User: The target is the hydrogenase maturation factor HypA from Thermoanaerobacterales.

Target sequence: MHELSVTESIVNMVLNETKKRDIKKVTKINLVLGELTGFEEDSIKFYFDILSENTPLYGAVLNFKKIKAEFKCRKCGMIYNRSNFTFKCPNCGESGVLIEKGKELYIDSIDVE

Starting antibody Fv, numbered sequentially along each chain: VH: QVQLVQSGAEVKKPGSSVKVSCKASGGSISRDFISWVRQAPGQGLEWMGWIIPKKSHTNYAQKFQGRVIITADESSNTAYMELNSLKSEDTAVYYCAKIAFIYPYEDQTRLDKALDIWGQGTMVTVSS VL: DIVLTQTPLSLPVSLGDQASISCRSSQSLVDYLGNINLHWYLQKPGQSPKLLIYKVSNRYSGVPDRFSGSGSGTDFTLKISRVEAEDLGVYFCSQVDEDVRVTFGAGTKLELK

Backbone model:
Amino acid sequence: MHELSVTESIVNMVLNETKKRDIKKVTKINLVLGELTGFEEDSIKFYFDILSENTPLYGAVLNFKKIKAEFKCRKCGMIYNRSNFTFKCPNCGESGVLIEKGKELYIDSIDVE
Amino acid sequence: QVQLVQSGAEVKKPGSSVKVSCKASGGSISRDFISWVRQAPGQGLEWMGWIIPKKSHTNYAQKFQGRVIITADESSNTAYMELNSLKSEDTAVYYCAKIAFIYPYEDQTRLDKALDIWGQGTMVTVSS
Amino acid sequence: DIVLTQTPLSLPVSLGDQASISCRSSQSLVDYLGNINLHWYLQKPGQSPKLLIYKVSNRYSGVPDRFSGSGSGTDFTLKISRVEAEDLGVYFCSQVDEDVRVTFGAGTKLELK
Repeated sequence: MHELSVTESIVNMVLNETKKRDIKKVTKINLVLGELTGFEEDSIKFYFDILSENTPLYGAVLNFKKIKAEFKCRKCGMIYNRSNFTFKCPNCGESGVLIEKGKELYIDSIDVE
Repeated sequence: QVQLVQSGAEVKKPGSSVKVSCKASGGSISRDFISWVRQAPGQGLEWMGWIIPKKSHTNYAQKFQGRVIITADESSNTAYMELNSLKSEDTAVYYCAKIAFIYPYEDQTRLDKALDIWGQGTMVTVSS
Repeated sequence: DIVLTQTPLSLPVSLGDQASISCRSSQSLVDYLGNINLHWYLQKPGQSPKLLIYKVSNRYSGVPDRFSGSGSGTDFTLKISRVEAEDLGVYFCSQVDEDVRVTFGAGTKLELK
């Protein structure tokens, strides 16, 4: 149930920005979401609808840019993205190690009126 | 101001079920977290779970998982708590309570996540 | 699971006394936003619990200023500067986690000697 706390964090960060810049209405929130976070977009949208009520954020559209994880093969050193249901290196079949990307969660931009 | 009014006291036999209602007035609870908390005689408070009536999204305490069913009816602005397979140790006062999320933009105060509005409680007695 | 330990479980007082009640958490209650959702409730005989103090130190509407809360991380205190008859009852500390799951302390009964 981490989507509730993540969504609360997003709402609070955007609200702080609206206060700083005297923004009256937010129409869109552009989010970057790594595939390894395990977050469901629909759950984030549901909690956003609940938590944004009676704020400048209510009714804003959430857009998600998904980021694929990058792995490095422990044996041959190939850098790859995870294929369907496996973490194995496509070159040699050995295990890979996560090196970067795929754990991101941040606000890229907001659109205002 | 939201007010929560619960159904009346119940006497039940072991093995049966009870369903307590919690009707809200003075505002919609569709988007609120409605918690259920019980208190056995002379004992402390025990959280059972919550519901967000919109889409009937629930979260249950591990102790009650599998025995408690929390539901809501948006059209009647009412939440329900059903407890199955009753035992004598389920004898308690059962409360519904609302979680406070206050976001008036002008104040931008998140009041907390405290249980600020409580129902009057429903005594459930389980005896043979 | 978070455990809240209240001490003492019973606190006999005379009217006019200062009273102090401790609540200790098994782990830090600082959330990902830097908030501490540690609350205090008073339950008078035959009544529902009533919110007294929220987020460690904030008095709820209508609560007299003789009540104060303090603490950090894992160690929290409720103080009553001058006990009145209307203050008698059971005091509960409570925490709310990031999934809005609630835990209560066992309670402290404030009673006349």

Reply: All structures and binding effects here are predicted by computation, not measured.

User: What does VH His57 to Ile with VL Tyr32 to Lys do?

Reply: The modelled interaction gets much stronger, and this variant becomes the running best. VH Ile57 keeps histidine's contact with target Phe46 but not its hydrogen bond to Tyr47. VL Lys32 gives up tyrosine's hydrogen bonds to target Ser5 and Glu8. Elsewhere, VH Arg31 loses its salt bridges, while VH Tyr103 gains target Leu15 and Pro56, and VH Thr109 gains Asn16. That new CDR-H3 packing may explain the gain, but neither substitution can be credited alone.

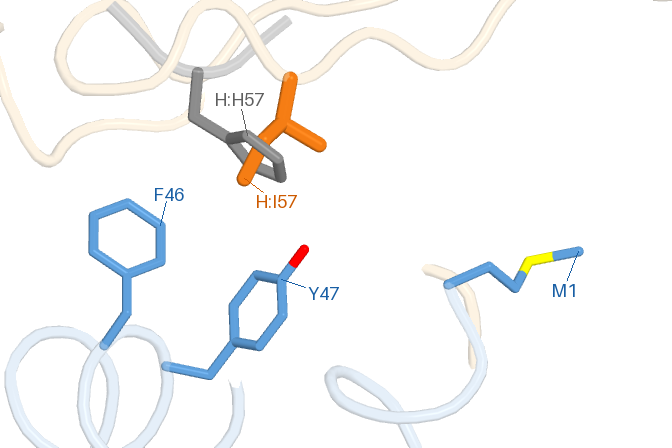
VH His57 to Ile near target Met1, Phe46 and Tyr47, with the old side chain gray, the new one orange and target residues blue. The close-ups each come from a single predicted structure, whose polar contacts are dashed; a bond that most other predictions lack is treated as absent in the text.

User: And VH Tyr103 to Asn?

Reply: It ranks far worse than the running best. The tyrosine lies against target Leu15, Thr55 and Pro56, whereas asparagine only grazes the first two. A small polar group probably cannot cover this largely nonpolar patch.

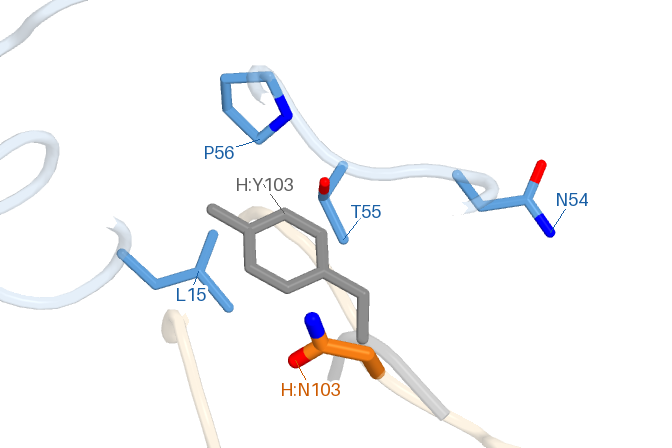
VH Tyr103 to Asn, with target Leu15, Thr55 and Pro56.

User: What about VH Tyr103 to Ile?

Reply: This is expected to be a much weaker binder. Isoleucine keeps target Leu15 but misses Thr55 and Pro56, although VH Tyr105 picks up the proline. Hydrophobicity alone seems insufficient without the ring's reach.

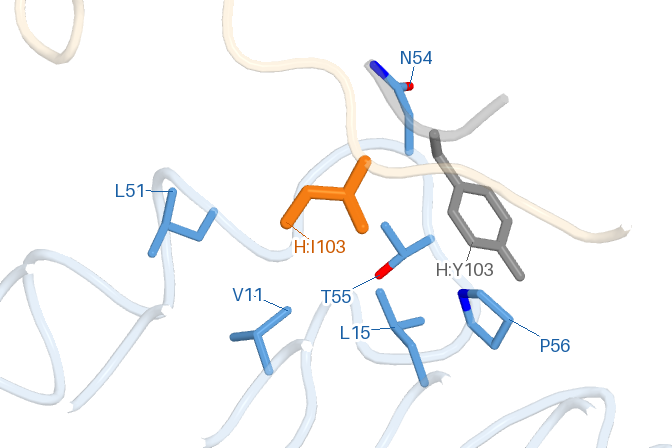
VH Tyr103 to Ile, with target Leu15, Leu51, Thr55 and Pro56.

User: Suppose VH Asn59 to Leu accompanies VH Tyr103 to Asn.

Reply: The pair ranks worse. VH position 59, in CDR-H2, loses its faint touch on target Met1, and VH Asn103 holds none of tyrosine's contacts. VL Glu98 gains a hydrogen bond to target Ser5, but that apparently does not make up for the missing ring.

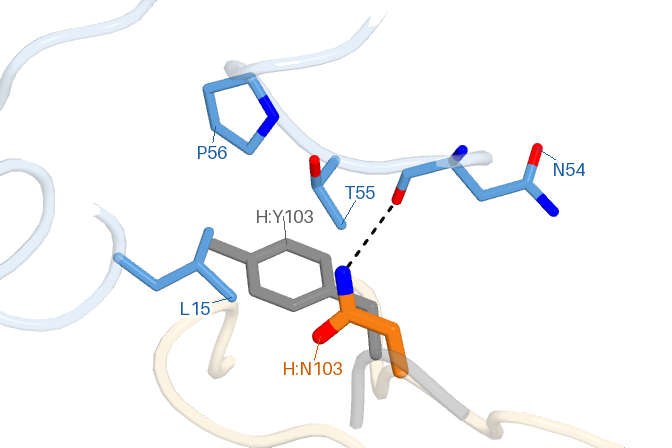
VH Tyr103 to Asn, with target Leu15, Asn54, Thr55 and Pro56.

User: How does VH Phe33 to Val fare?

Reply: Far worse in the ranking. This CDR-H1 phenylalanine rests on target Leu4, and valine may be too short to do so. No reliable complex is predicted, so its contacts are unknown.

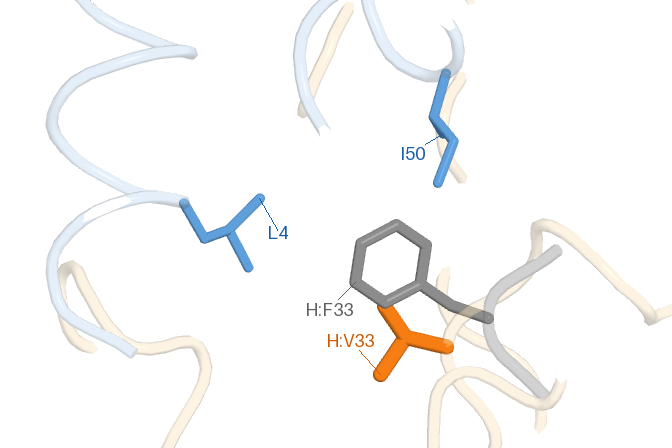
VH Phe33 to Val, with target Leu4 and Ile50.

User: What happens with VH Phe101 to Pro?

Reply: The modelled interaction gets much weaker. The CDR-H3 phenylalanine meets target Leu51, while proline finds no lasting partner. The binder shifts, and VH Tyr103 leaves target Leu15 and Thr55. Losing the ring, or constraining the loop's backbone, could be responsible.

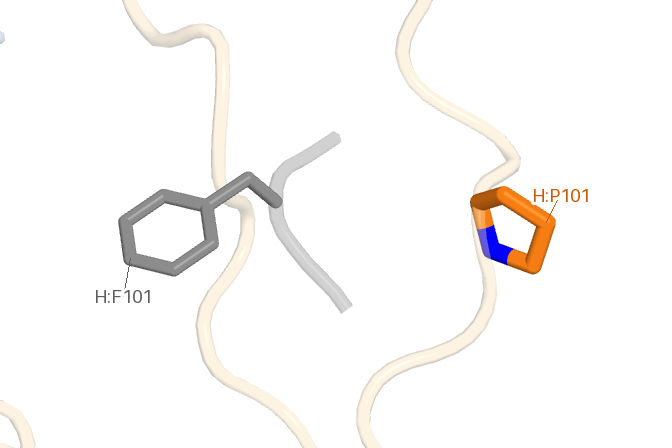
VH Phe101 to Pro, with the old binder laid onto the new pose and no target residue near enough to draw.

User: And VH Ile52 to Leu?

Reply: A much weaker binder is expected. This CDR-H2 side chain keeps target Phe46 but trades Ile50 for Tyr47. The pose moves, pulling VH Ile57 off target Phe46 and VH Tyr103 off Pro56. The two side chains are the same size, so branching probably matters here.

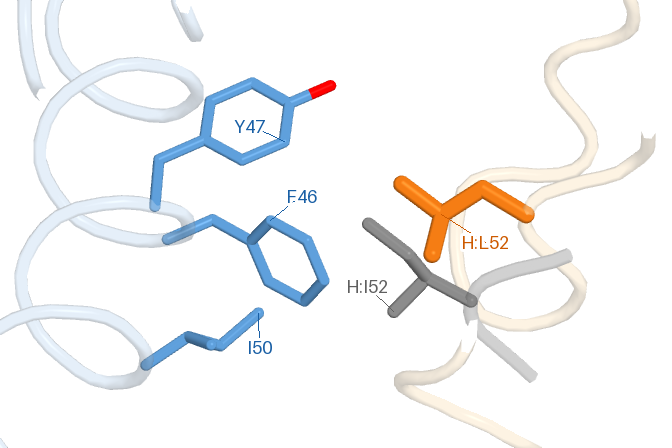
VH Ile52 to Leu, with target Phe46, Tyr47 and Ile50.

User: Next is VH Lys54 to His with VH Leu111 to Ser.

Reply: That variant ranks far worse. VH His54 touches target Phe46 as lysine does. VH Leu111, in CDR-H3, nestles among target Val11, Leu15 and Leu51, with a backbone hydrogen bond to Asn12, but serine merely brushes Glu8. Vacating that hydrophobic site is the likelier cause, though the substitutions are not separated.

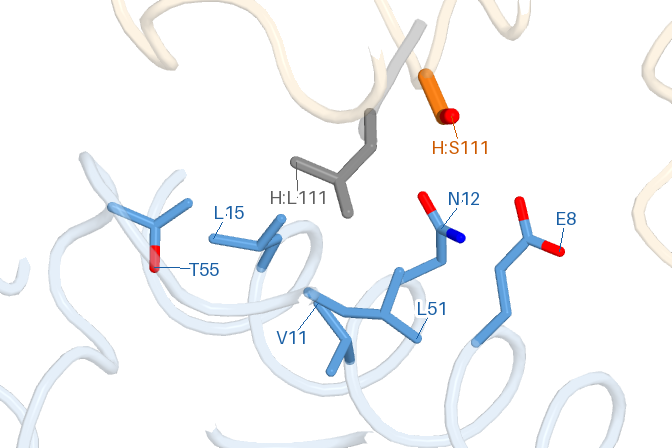
VH Leu111 to Ser, with target Glu8, Val11, Asn12, Leu15 and Leu51.

User: What about VH Phe101 to Leu with VH Leu111 to Phe?

Reply: The modelled interaction gets weaker. VH Leu101 loses target Leu51 and only skims Ile50. VH Phe111 contacts target Glu8 and Leu51 but gives up Val11, Leu15 and the Asn12 hydrogen bond. The binder shifts and VH Tyr103 loses its patch, suggesting that ring and leucine are not interchangeable.

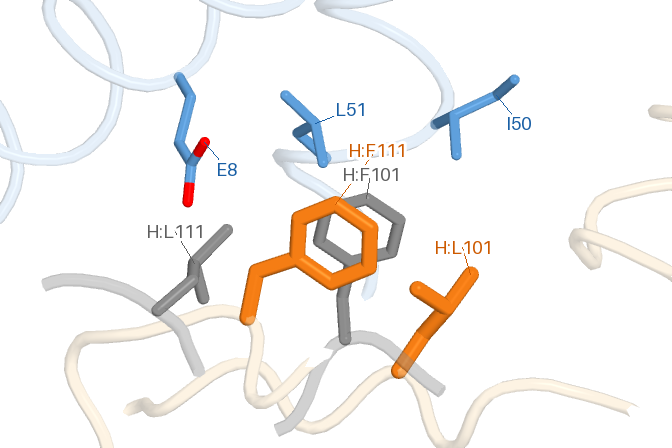
VH Phe101 to Leu and VH Leu111 to Phe near target Glu8, Ile50 and Leu51, with the old binder laid onto the new pose.

User: And VH Phe101 to Thr with VH Lys113 to Tyr?

Reply: This ranks far worse, with no dependable pose. It removes both the ring against target Leu51 and the CDR-H3 positive charge that pairs with target Glu8. Either loss could matter.

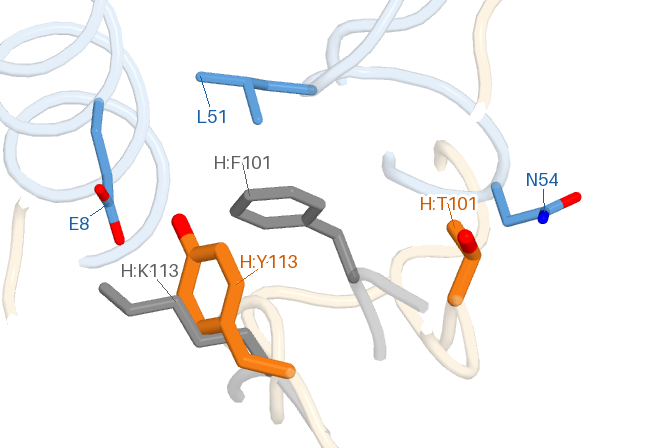
VH Phe101 to Thr and VH Lys113 to Tyr, laid onto the earlier design's pose near target Glu8, Leu51 and Asn54.

User: How about VH Asn59 to Asp with VL Asp99 to Glu?

Reply: It is expected to be a much weaker binder. VH Asp59 loses the slight touch on target Met1, and VL position 99, in CDR-L3, moves from Met1 to His2. Farther away, VH Tyr103 loses target Leu15 and Pro56, and VH Leu111 loses Val11. The local changes do not readily explain those losses.

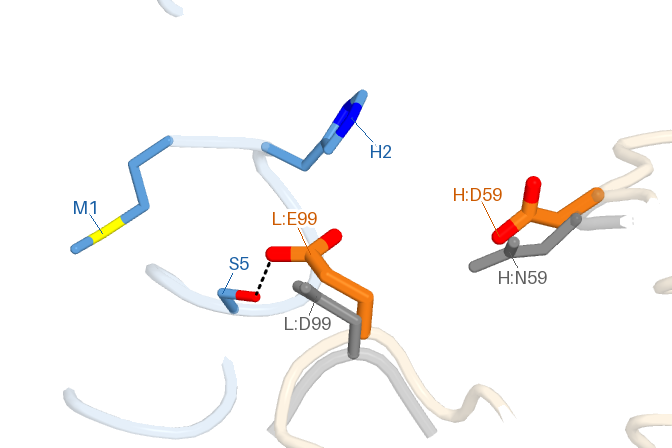
VH Asn59 to Asp and VL Asp99 to Glu, with target Met1, His2 and Ser5.

User: What does VH Lys54 to Val do?

Reply: It ranks better and becomes the running best. Both side chains lie against target Phe46, and a compact nonpolar group may suit that ring better than a flexible charged one. The contacts themselves do not explain the gain, since the only change is VH Ile52 losing target Ile50.

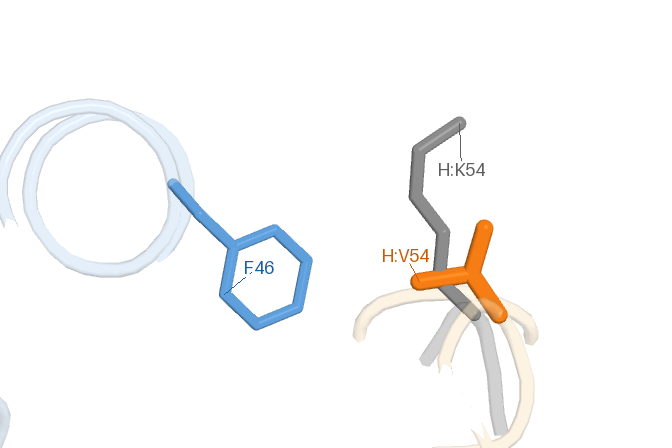
VH Lys54 to Val, with target Phe46.

User: And VH Arg110 to Gln with VL Asp99 to Leu?

Reply: The modelled interaction gets much weaker, and no trustworthy pose emerges. In the running best, VH Arg110 of CDR-H3 leans on target Asn12, while VL Asp99 lightly touches Met1, Leu4 and Ser5. Both charges disappear together, so the cause is unresolved.

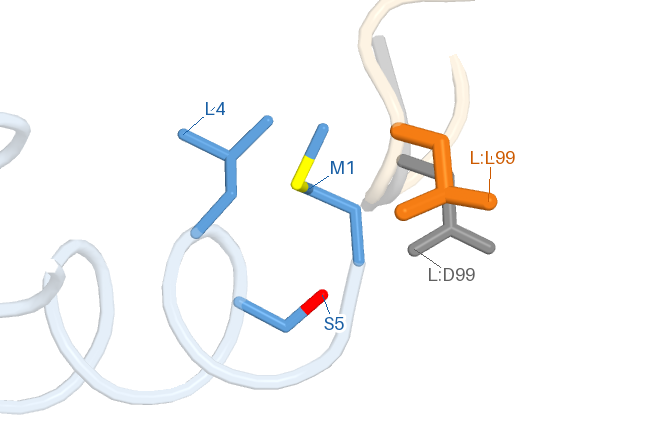
VL Asp99 to Leu, with target Met1, Leu4 and Ser5.

User: What about VH Phe101 to Leu alone?

Reply: By itself it ranks far worse. Leucine contacts target Ile50 instead of Leu51, and the binder shifts, separating VH Trp50 from target Leu4 and VH Leu111 from Val11. As with proline, the result suggests that the phenylalanine helps hold the pose.

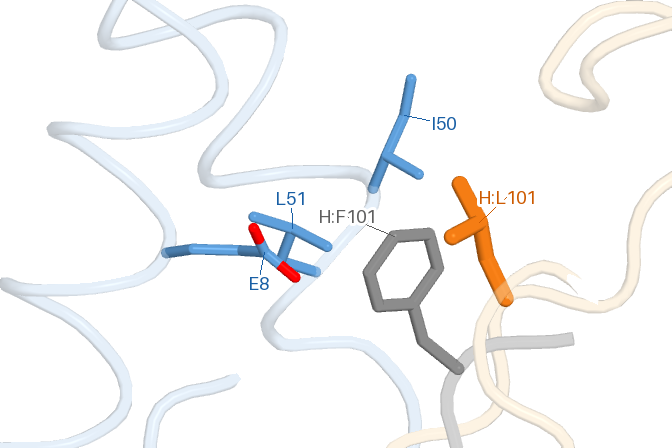
VH Phe101 to Leu, with target Glu8, Ile50 and Leu51.

User: And VH Leu111 to Val?

Reply: A much weaker binder is expected. Valine keeps neither the packing against target Val11, Leu15 and Leu51 nor the backbone hydrogen bond to Asn12. It is hydrophobic, but probably too short for this site.

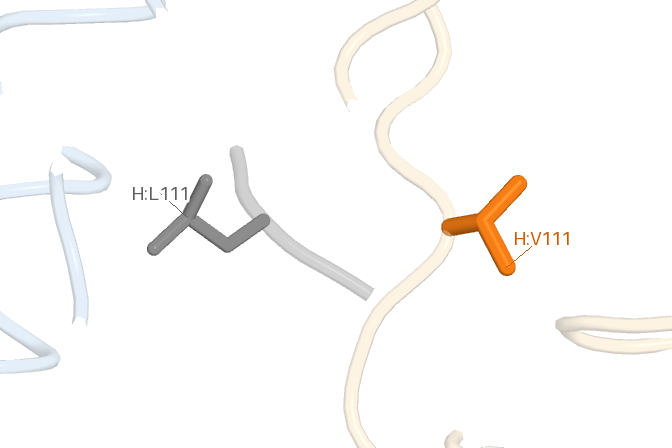
VH Leu111 to Val, with the old binder laid onto the new pose and no target residue near enough to draw.

User: Which design is best overall?

Reply: The one carrying VH Lys54 to Val, VH His57 to Ile and VL Tyr32 to Lys. It ranks far better than the start, and its predicted interface is moderately confident.

Final sequence: VH: QVQLVQSGAEVKKPGSSVKVSCKASGGSISRDFISWVRQAPGQGLEWMGWIIPVKSITNYAQKFQGRVIITADESSNTAYMELNSLKSEDTAVYYCAKIAFIYPYEDQTRLDKALDIWGQGTMVTVSS VL: DIVLTQTPLSLPVSLGDQASISCRSSQSLVDKLGNINLHWYLQKPGQSPKLLIYKVSNRYSGVPDRFSGSGSGTDFTLKISRVEAEDLGVYFCSQVDEDVRVTFGAGTKLELK

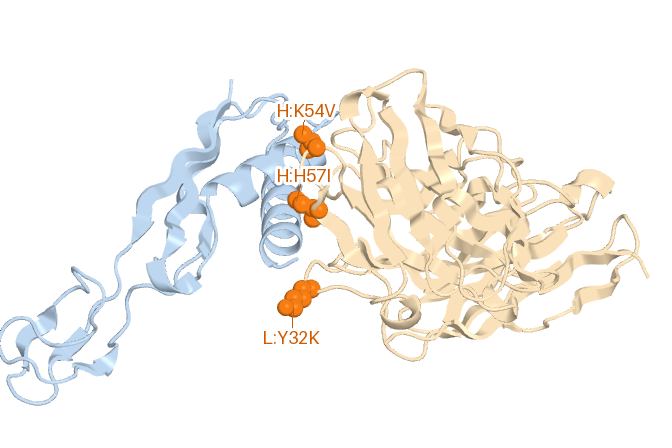
The final complex, with the target pale blue, the binder pale orange and side chains that differ from the start as orange spheres.

User: What does this target want from a binder?

Reply: The predictions favor closely fitted nonpolar side chains against its helices. In CDR-H3, that means VH Phe101 on target Leu51, VH Tyr103 across Leu15, Thr55 and Pro56, and VH Leu111 among Val11, Leu15 and Leu51. Target Leu4 is covered by VH Phe33, VH Trp50 and VL Val100, and target Phe46 by the branched VH Ile52, Val54 and Ile57. The salt bridge from VH Lys113 to target Glu8 persists, though its value is not tested alone.

They disfavor shrinking the rings at VH 33, 101 and 103, shortening VH Leu111, or altering the branching of VH Ile52. Regaining VH Arg31's salt bridges to target Asp49 and Glu53 does not rescue variants that lose the CDR-H3 packing.